# A nanobody against a DUF5615 domain-containing protein

The target was a DUF5615 domain-containing protein from Acidobacteriota.

Target sequence: MARLFFDEPLSEELCESVADIFPGSLHVRLLGHGGASDTAVWELARTHGCLLVSKDEDFHRLSVLRGAPPKFMWIRLGNCSTRDVDQLLRLRRDDIVTFDEQDEATVLELL

Starting nanobody, numbered sequentially along the chain: QVQLVESGGGVVQAGGSLRLSCAASGSGVSILRMAWYRQAPGNVRRLVAAILSEDGETNYEDSVRGRFTISRDNAENTVSLQMNSLKPEDTAIYYCNVSYRIEGVRLNFNSWGQGTQVTVSS

Here is the predicted structure of the unmutated complex.
């Protein structure tokens, strides 16, 4: 099962709101690492075996430079609410599952 | 869709040097990064060095920093790894890796070479 790791700008609520389709998903603040640098967030997602989820293009660059793991899910919505992110994750559920299961892909853009 | 041809491995004494080379080819793709990984027996494959296509930024594993140099030839889509001051701990199978995008696809992909053995004798 795919497990998501939400970066700090995304709402902690997402962990509960997607628990039916992505159980065991994590948020950096709920792990007690609020304010962590991008490098620290990257490493936390890697060590927890999660797909890193963020809107921040800096993680795309980290993925390209360092490679997976972690795999990176890049949210490409513009201004959006937590509800918009939840709905996107639900809409793209099957794509996310396929992305998690394959060895050849390292970044998935969601929009 | 990206094909990789690796060369340059072999056996060398500690303190010696080797140069690895990897040529990438493919149509309809945009190469984002070229890299070398290595795998010693019983271990996972780990990044050794990477170079970004966009601006040439590099990243090195700490244990090789200052000894290995990754470089890219844009004209031939070739990445090289110059390995100096080799140690027995550098013994591994070295793999070329390319990160790329296929036009019209919202994913980044990897391709791997078949690997080349590097053996450093003490």
């Amino acid at each position: 099962m795919a497990r998501l790791f939400f970066d700090e700008p995304l709402s902690e609520e997402l962990c509960e709101s997607v628990a039916d389709i992505f159980p065991g998903s994590l948020h950096v603040r709920l792990l007690g690492h609020g304010g962590a640098s991008d490098t620290a967030v990257w490493e936390l997602a890697r060590t927890h075996g999660c797909l890193l989820v963020s809107k921040d293009e800096d993680f795309h660059r980290l993925s390209v430079l360092r490679g997976a793991p972690p795999k990176f899910m890049w949210i490409r919505l513009g201004n959006c609410s937590t509800r918009d992110v939840d709905q996107l994750l639900r809409l793209r559920r099957d794509d996310i599952v396929t992305f998690d299961e394959q060895d050849e892909a390292t970044v998935l853009e969601l929009l | 869709q990206v094909q990789l041809v690796e060369s340059g491995g072999g056996v060398v004494q500690a303190g010696g040097s080797l140069r690895l080379s990897c040529a990438a080819s493919g149509s309809g793709v945009s190469i984002l990064r070229m890299a070398w990984y290595r795998q010693a027996p019983g271990n996972v494959r780990r990044l050794v060095a990477a170079i970004l296509s966009e601006d040439g930024e590099t990243n090195y594993e700490d244990s090789v920093r200052g000894r290995f140099t990754i470089s890219r030839d844009n004209a031939e889509n070739t990445v090289s790894l110059q390995m100096n001051s080799l140690k027995p701990e550098d013994t591994a199978i070295y793999y070329c890796n390319v990160s790329y995008r296929i036009e019209g696809v919202r994913l980044n992909f990897n391709s791997w070479g078949q690997g080349t053995q590097v053996t450093v004798s003490s």

All the structures and binding outcomes here came from computation, and none from experiment.

## CDR3 and its neighboring loops

The first variant combined L52I and T58S in CDR2 with L107Y in CDR3, and the predicted effect was negative. I52 lay against the target's V64 and L65 as leucine had, while S58 gave up a marginal contact. Y107 stayed on target F99, A105 and L108 and added a hydrogen bond to the backbone of D95. Elsewhere, the binder gained backbone-directed bonds but lost the salt bridge from its D55 to target R61, which may have outweighed them. The starting design remained the baseline.

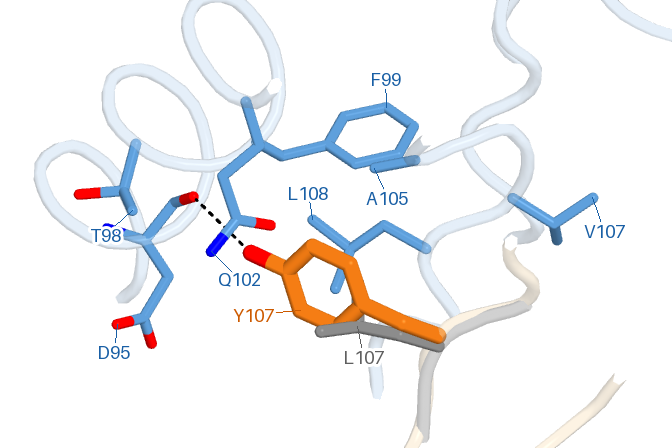
L107Y near target D95, F99, A105 and L108, with the old side chain in gray, the new one in orange and target residues in blue. In every panel, a dashed line is a polar contact in that particular model; a bond that most other predictions lack is treated as absent in the text.

Next came N59I in CDR2 and N110Q in CDR3, with a strongly positive predicted effect. Position 59 touched target L65 either way. Q110 kept the backbone pairing with target E104, but also hydrogen-bonded to the backbone of D103 and rested against E104 and T106, plausibly because glutamine reaches one carbon farther. The binder's R33, in CDR1, picked up bonds to the backbone of target L65 and R66. Neither mutation was tested alone, and the pair became the new baseline.

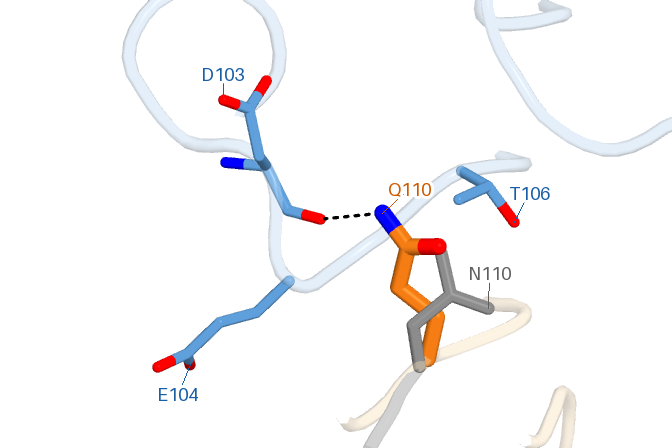
N110Q beside target D103, E104 and T106.

For N108D with F109Y, both in CDR3, the prediction was negative. D108 still bonded to target H60 and paired with T106 and V107, though one backbone bond to T106 disappeared. The ring at 109 moved from target A105 to E104, and the binder's R33 lost its bond to target L65. Adding negative charge near an already acidic stretch may also have cost something.

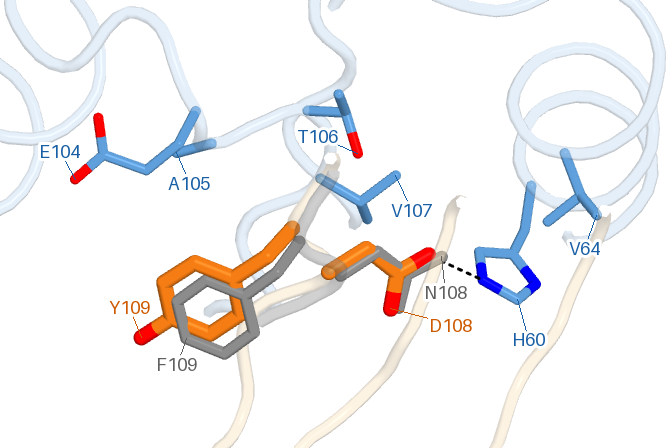
N108D and F109Y with target H60 and E104 through V107.

R33E, F109Y and Q110H together had a large negative predicted effect. The variant could not be placed reliably on the target, so there were no new contacts to read. In the baseline, R33 had bonded to the backbone of target V64, L65 and R66. Arginine is well suited to donating hydrogen bonds to backbone carbonyls, which glutamate would repel. That made R33E a reasonable suspect, although two CDR3 contact residues had changed as well.

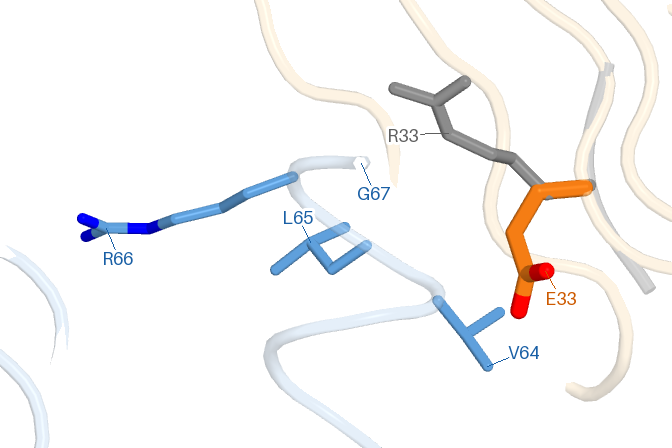
R33E near target V64 through G67, with the variant laid onto the earlier design's pose.

## CDR2 and the charged contacts

Two phenylalanines in CDR2, L52F and E57F, gave a strongly negative prediction. F52 extended leucine's contacts with target V64 and L65 to include R61, but F57 only grazed R61, where glutamate had formed a salt bridge. The binder's E54 lost its bridge to that arginine too, and R33 and Q110 each lost a hydrogen bond. Aromatic bulk was apparently a poor exchange for complementary charge.

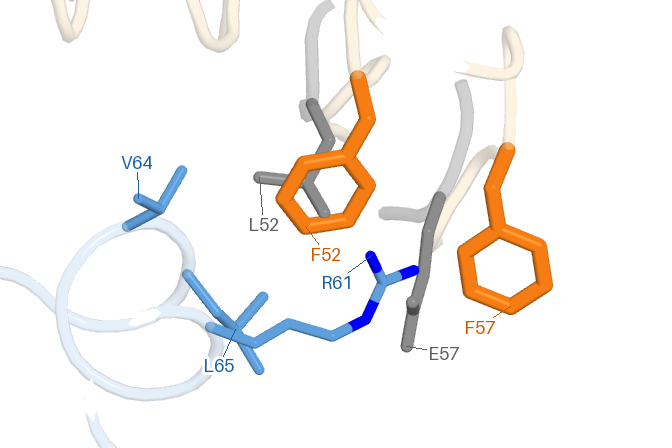
L52F and E57F facing target R61, V64 and L65.

The predicted effect of R101M, L107V and N108T, all in CDR3, was negative. Uncharged M101 could not maintain the salt bridge to target E109. The shorter V107 touched target A105 in place of L108, and T108 kept the backbone pairing while dropping the bond to target H60. Contacts from the binder's R33, E54 and Q110 also fell away, leaving no single clear cause.

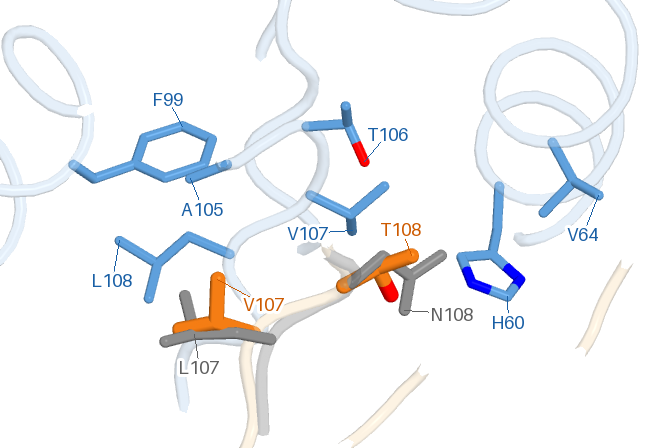
N108T and L107V with target H60, F99, A105, V107 and L108.

A50K in CDR2, paired with Q110Y, was strongly negative in the prediction. Alanine had scarcely reached target L65, whereas K50 bonded to its backbone. However, the binder's R33 lost its bonds to target L65 and R66, perhaps because the lysine competed for the same site, and L52 came away from target V64. Y110 lay against target G67 and T106 but lacked glutamine's bond to D103.

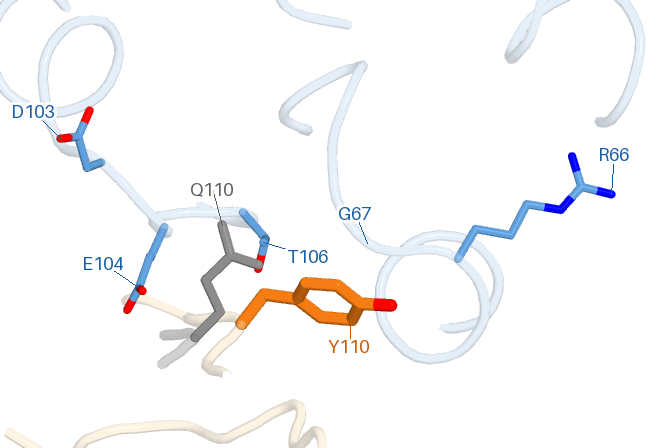
Q110Y among target G67, D103, E104 and T106.

With E54Q in CDR2 and R101H in CDR3, the predicted effect was again large and negative. Neither new residue held a steady contact, so the salt bridges to target R61 and E109 were both gone. Glutamine is neutral and histidine largely so, and neither would be expected to replace a full charge. New bonds from the binder's Y37 and Q110 to the target backbone evidently did not compensate.

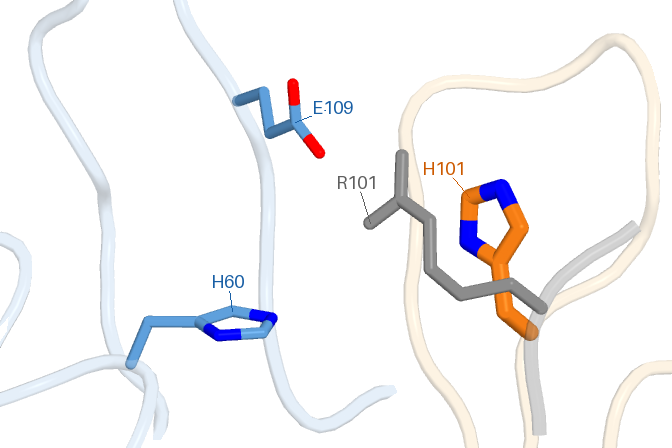
R101H with target H60 and E109.

L52Y and R101G drew a sharply negative prediction, with no dependable binding geometry. Tyrosine put a bulky, polar-tipped ring where leucine had met the target's nonpolar V64 and L65. Glycine removed the side chain that had bridged to target E109. Either could have contributed.

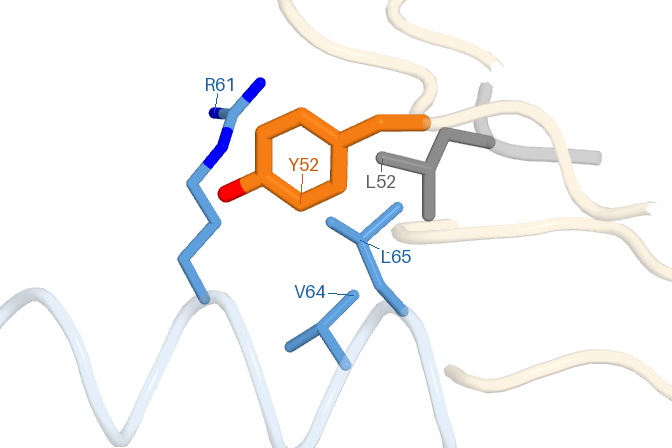
L52Y near target R61, V64 and L65.

The combination of L52I, E57P and N108W also had a strongly negative predicted effect. W108 preserved the backbone pairing and spread across target H60, V107 and E109. Meanwhile, I52 only brushed target V64 and L65, and P57 made no lasting contact. The binder's E54, D55 and E57 all lost their bridges to target R61, and R101 lost its bridge to target E109. A broader contact at one position seemed unable to offset so many lost charge pairs.

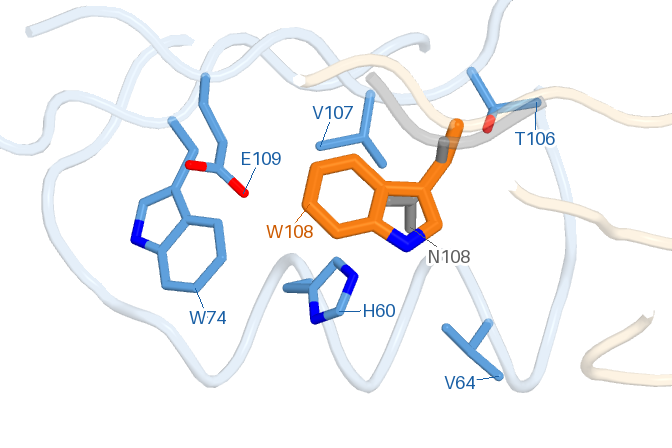
N108W with target H60, T106, V107 and E109.

## Along the target's strand

I59N, R106G and N108T followed, and their predicted effect was positive. The restored N59 still touched target L65. The binder's R106 had contacted target L111 and bridged to E109, but it had also sat close to the like-charged target R76. Glycine gave up those side-chain interactions and kept the backbone bond to E109. T108 retained the pairing with target T106 and V107, without the bond to H60.

Relief of repulsion and threonine's preference for strands were plausible explanations, but neither was isolated, and N108T had earlier appeared in a variant that fared worse. All three mutations went into the new baseline.

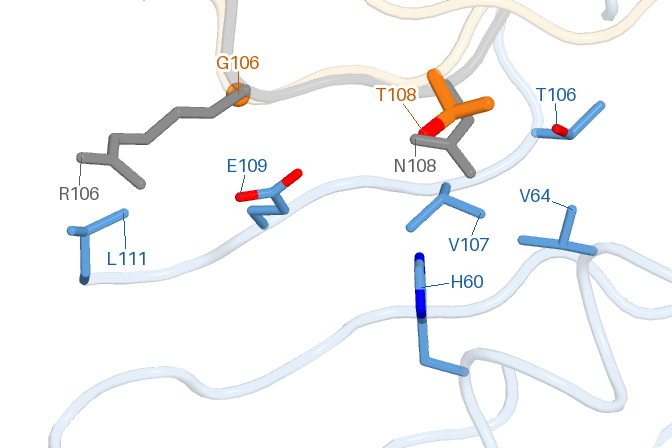
N108T and R106G along target T106, V107, E109 and L111, with H60 also drawn.

Against this baseline, L107I with Q110V had a large negative predicted effect. Leucine had touched target F99, A105 and L108, while isoleucine, which branches nearer the backbone, reached only L108. V110 kept the backbone pairing with target E104 but had no amide to bond to D103. Both mutations thus thinned the side-chain contacts along CDR3.

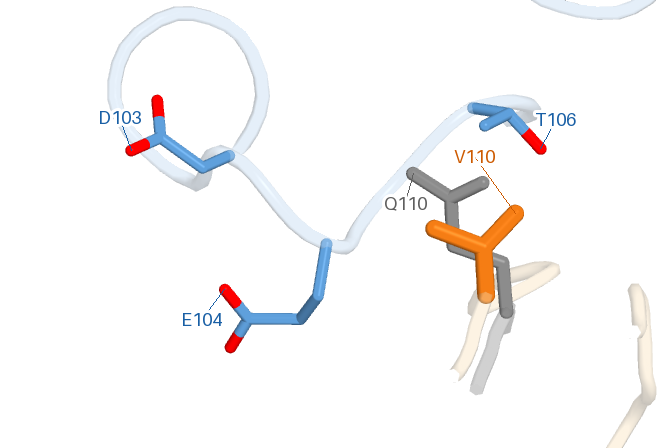
Q110V beside target D103, E104 and T106.

The prediction for L32M in CDR1, together with T108N, was negative. M32 settled against target V64, which leucine had only skimmed, and N108 recovered the hydrogen bond to target H60. The one notable loss was between the binder's F109 and target A105. These contacts did not readily explain the outcome.

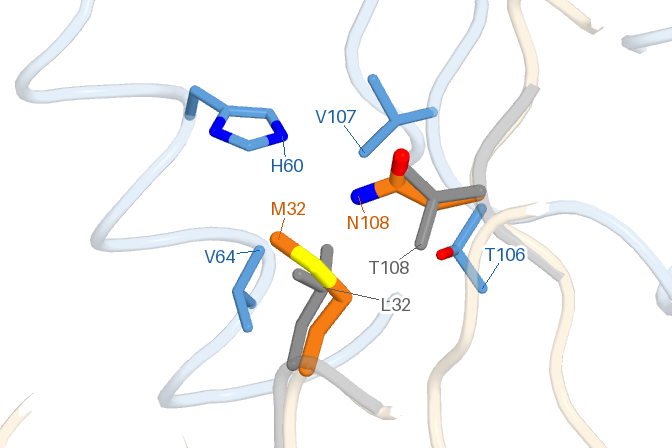
T108N and L32M with target H60, V64, T106 and V107.

## The helix face and the CDR3 side chains

Three CDR2 mutations, E54P, D55I and N59Q, produced a strongly negative predicted effect. Q59 touched target L65 just as asparagine had, but P54 and I55 made no stable contacts, removing two salt bridges to target R61. The binder's L52 and E57 also lost some packing, and R33 lost a hydrogen bond. This suggested that the acidic residues helped seat the whole loop against the helix.

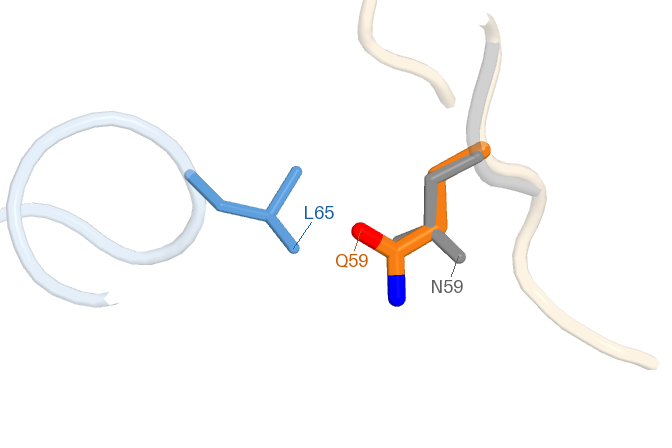
N59Q beside target L65, with the old binder laid onto the new pose.

L32V, L52F and L107W came out strongly negative in the prediction as well. V32 remained peripheral, F52 met the same target residues as leucine, and W107 added target T98 and Q102 to its contacts. Yet the binder's R33 lost two backbone bonds, E54 lost its salt bridge, and R101 came close to target R76, another positive charge. The larger rings may have shifted the binder out of its polar contacts.

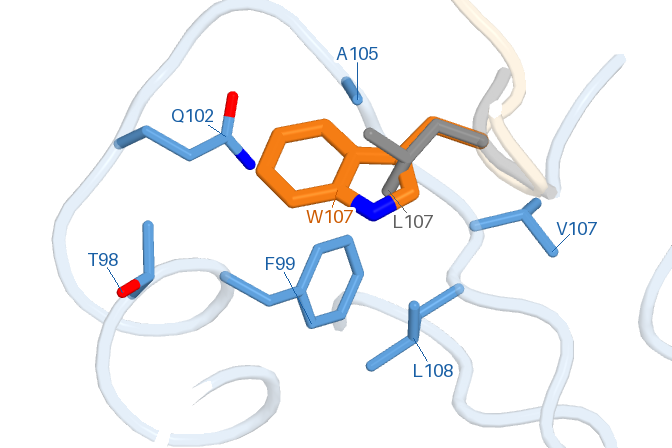
L107W among target T98, F99, Q102, A105 and L108.

For G106N and T108W, the predicted effect was negative. Both kept their backbone pairing. N106 added contact with target E109, and W108 reached target H60 and V64 and hydrogen-bonded to E109. Farther along, the binder's F109 left target A105 and Q110 lost its bond to target D103, so the added bulk may have disturbed that end of the strand.

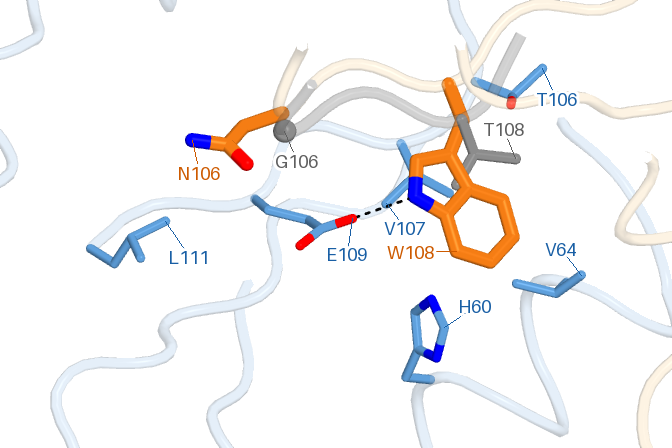
T108W and G106N with target H60, V64, V107 and E109.

When R33L accompanied G106N, the predicted effect was large and negative. N106 behaved as before. L33 lay against target V64 and L65, but its hydrocarbon side chain could not replace arginine's bonds to three backbone positions. Several CDR2 contacts went too, including the bridge from E54 to target R61. As with R33E, the result was consistent with arginine serving as an anchor.

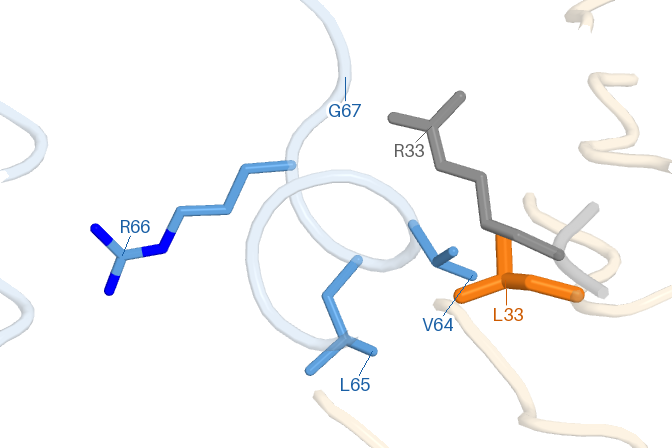
R33L near target V64, L65, R66 and G67.

T108S with F109I yielded a strongly negative prediction. S108 kept the strand pairing and added a backbone bond to target T106, while I109 touched target E104 instead of A105. The binder's R33 lost its bond to target R66, and L52 and E57 lost some helix packing. The local changes looked modest and only partly accounted for so large a drop.

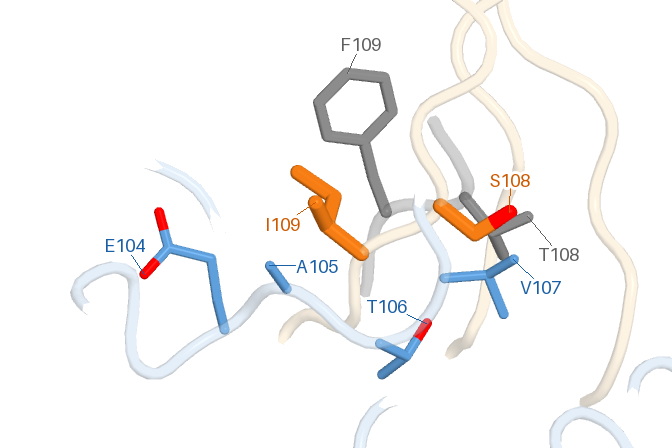
T108S and F109I along target E104 through V107.

## What the target wants from a binder

The best design overall came from the I59N, R106G and N108T variant. Because position 59 had reverted, it differed from the start only by R106G, N108T and N110Q. It was predicted to be far better than the starting nanobody, with a confidently modelled interface.

Final sequence: QVQLVESGGGVVQAGGSLRLSCAASGSGVSILRMAWYRQAPGNVRRLVAAILSEDGETNYEDSVRGRFTISRDNAENTVSLQMNSLKPEDTAIYYCNVSYRIEGVGLTFQSWGQGTQVTVSS

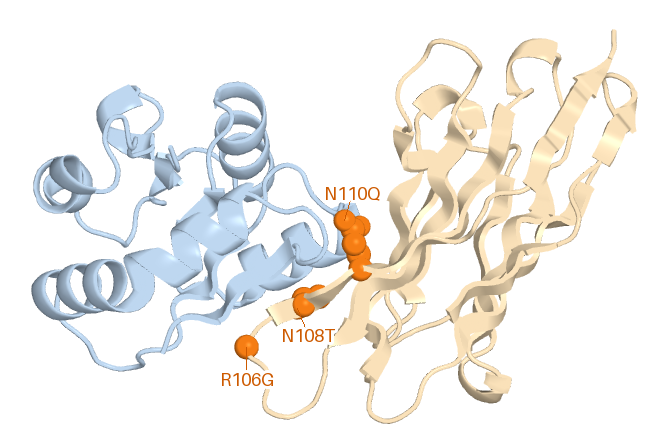
The whole final complex, with the target in pale blue, the binder in pale orange and side chains that differ from the start as orange spheres.

On the target's helix, the predictions favored arginine at binder position 33, bonding to the backbone of target V64, L65 and R66. They favored acidic residues at 54, 55 and 57 around target R61, with L52, A50 and N59 covering the adjacent nonpolar patch at target L65.

On the target's strand, they favored a CDR3 paired backbone to backbone, with a small glycine at 106 and threonine at 108. Leucine at 107 fitted against target F99, A105 and L108, phenylalanine at 109 met target A105, and glutamine at 110 reached the backbone of target D103. Arginine at 101 supplied the salt bridge to target E109.

The predictions disfavored variants that replaced R33, removed the charges facing target R61 or E109, or placed aromatic rings at 52, 107 or 108. Positive charge close to target R76 also looked worth avoiding. Since mutations always came in groups, these preferences remained inferences, but extra local contact repeatedly failed to help when hydrogen bonds and salt bridges were lost elsewhere.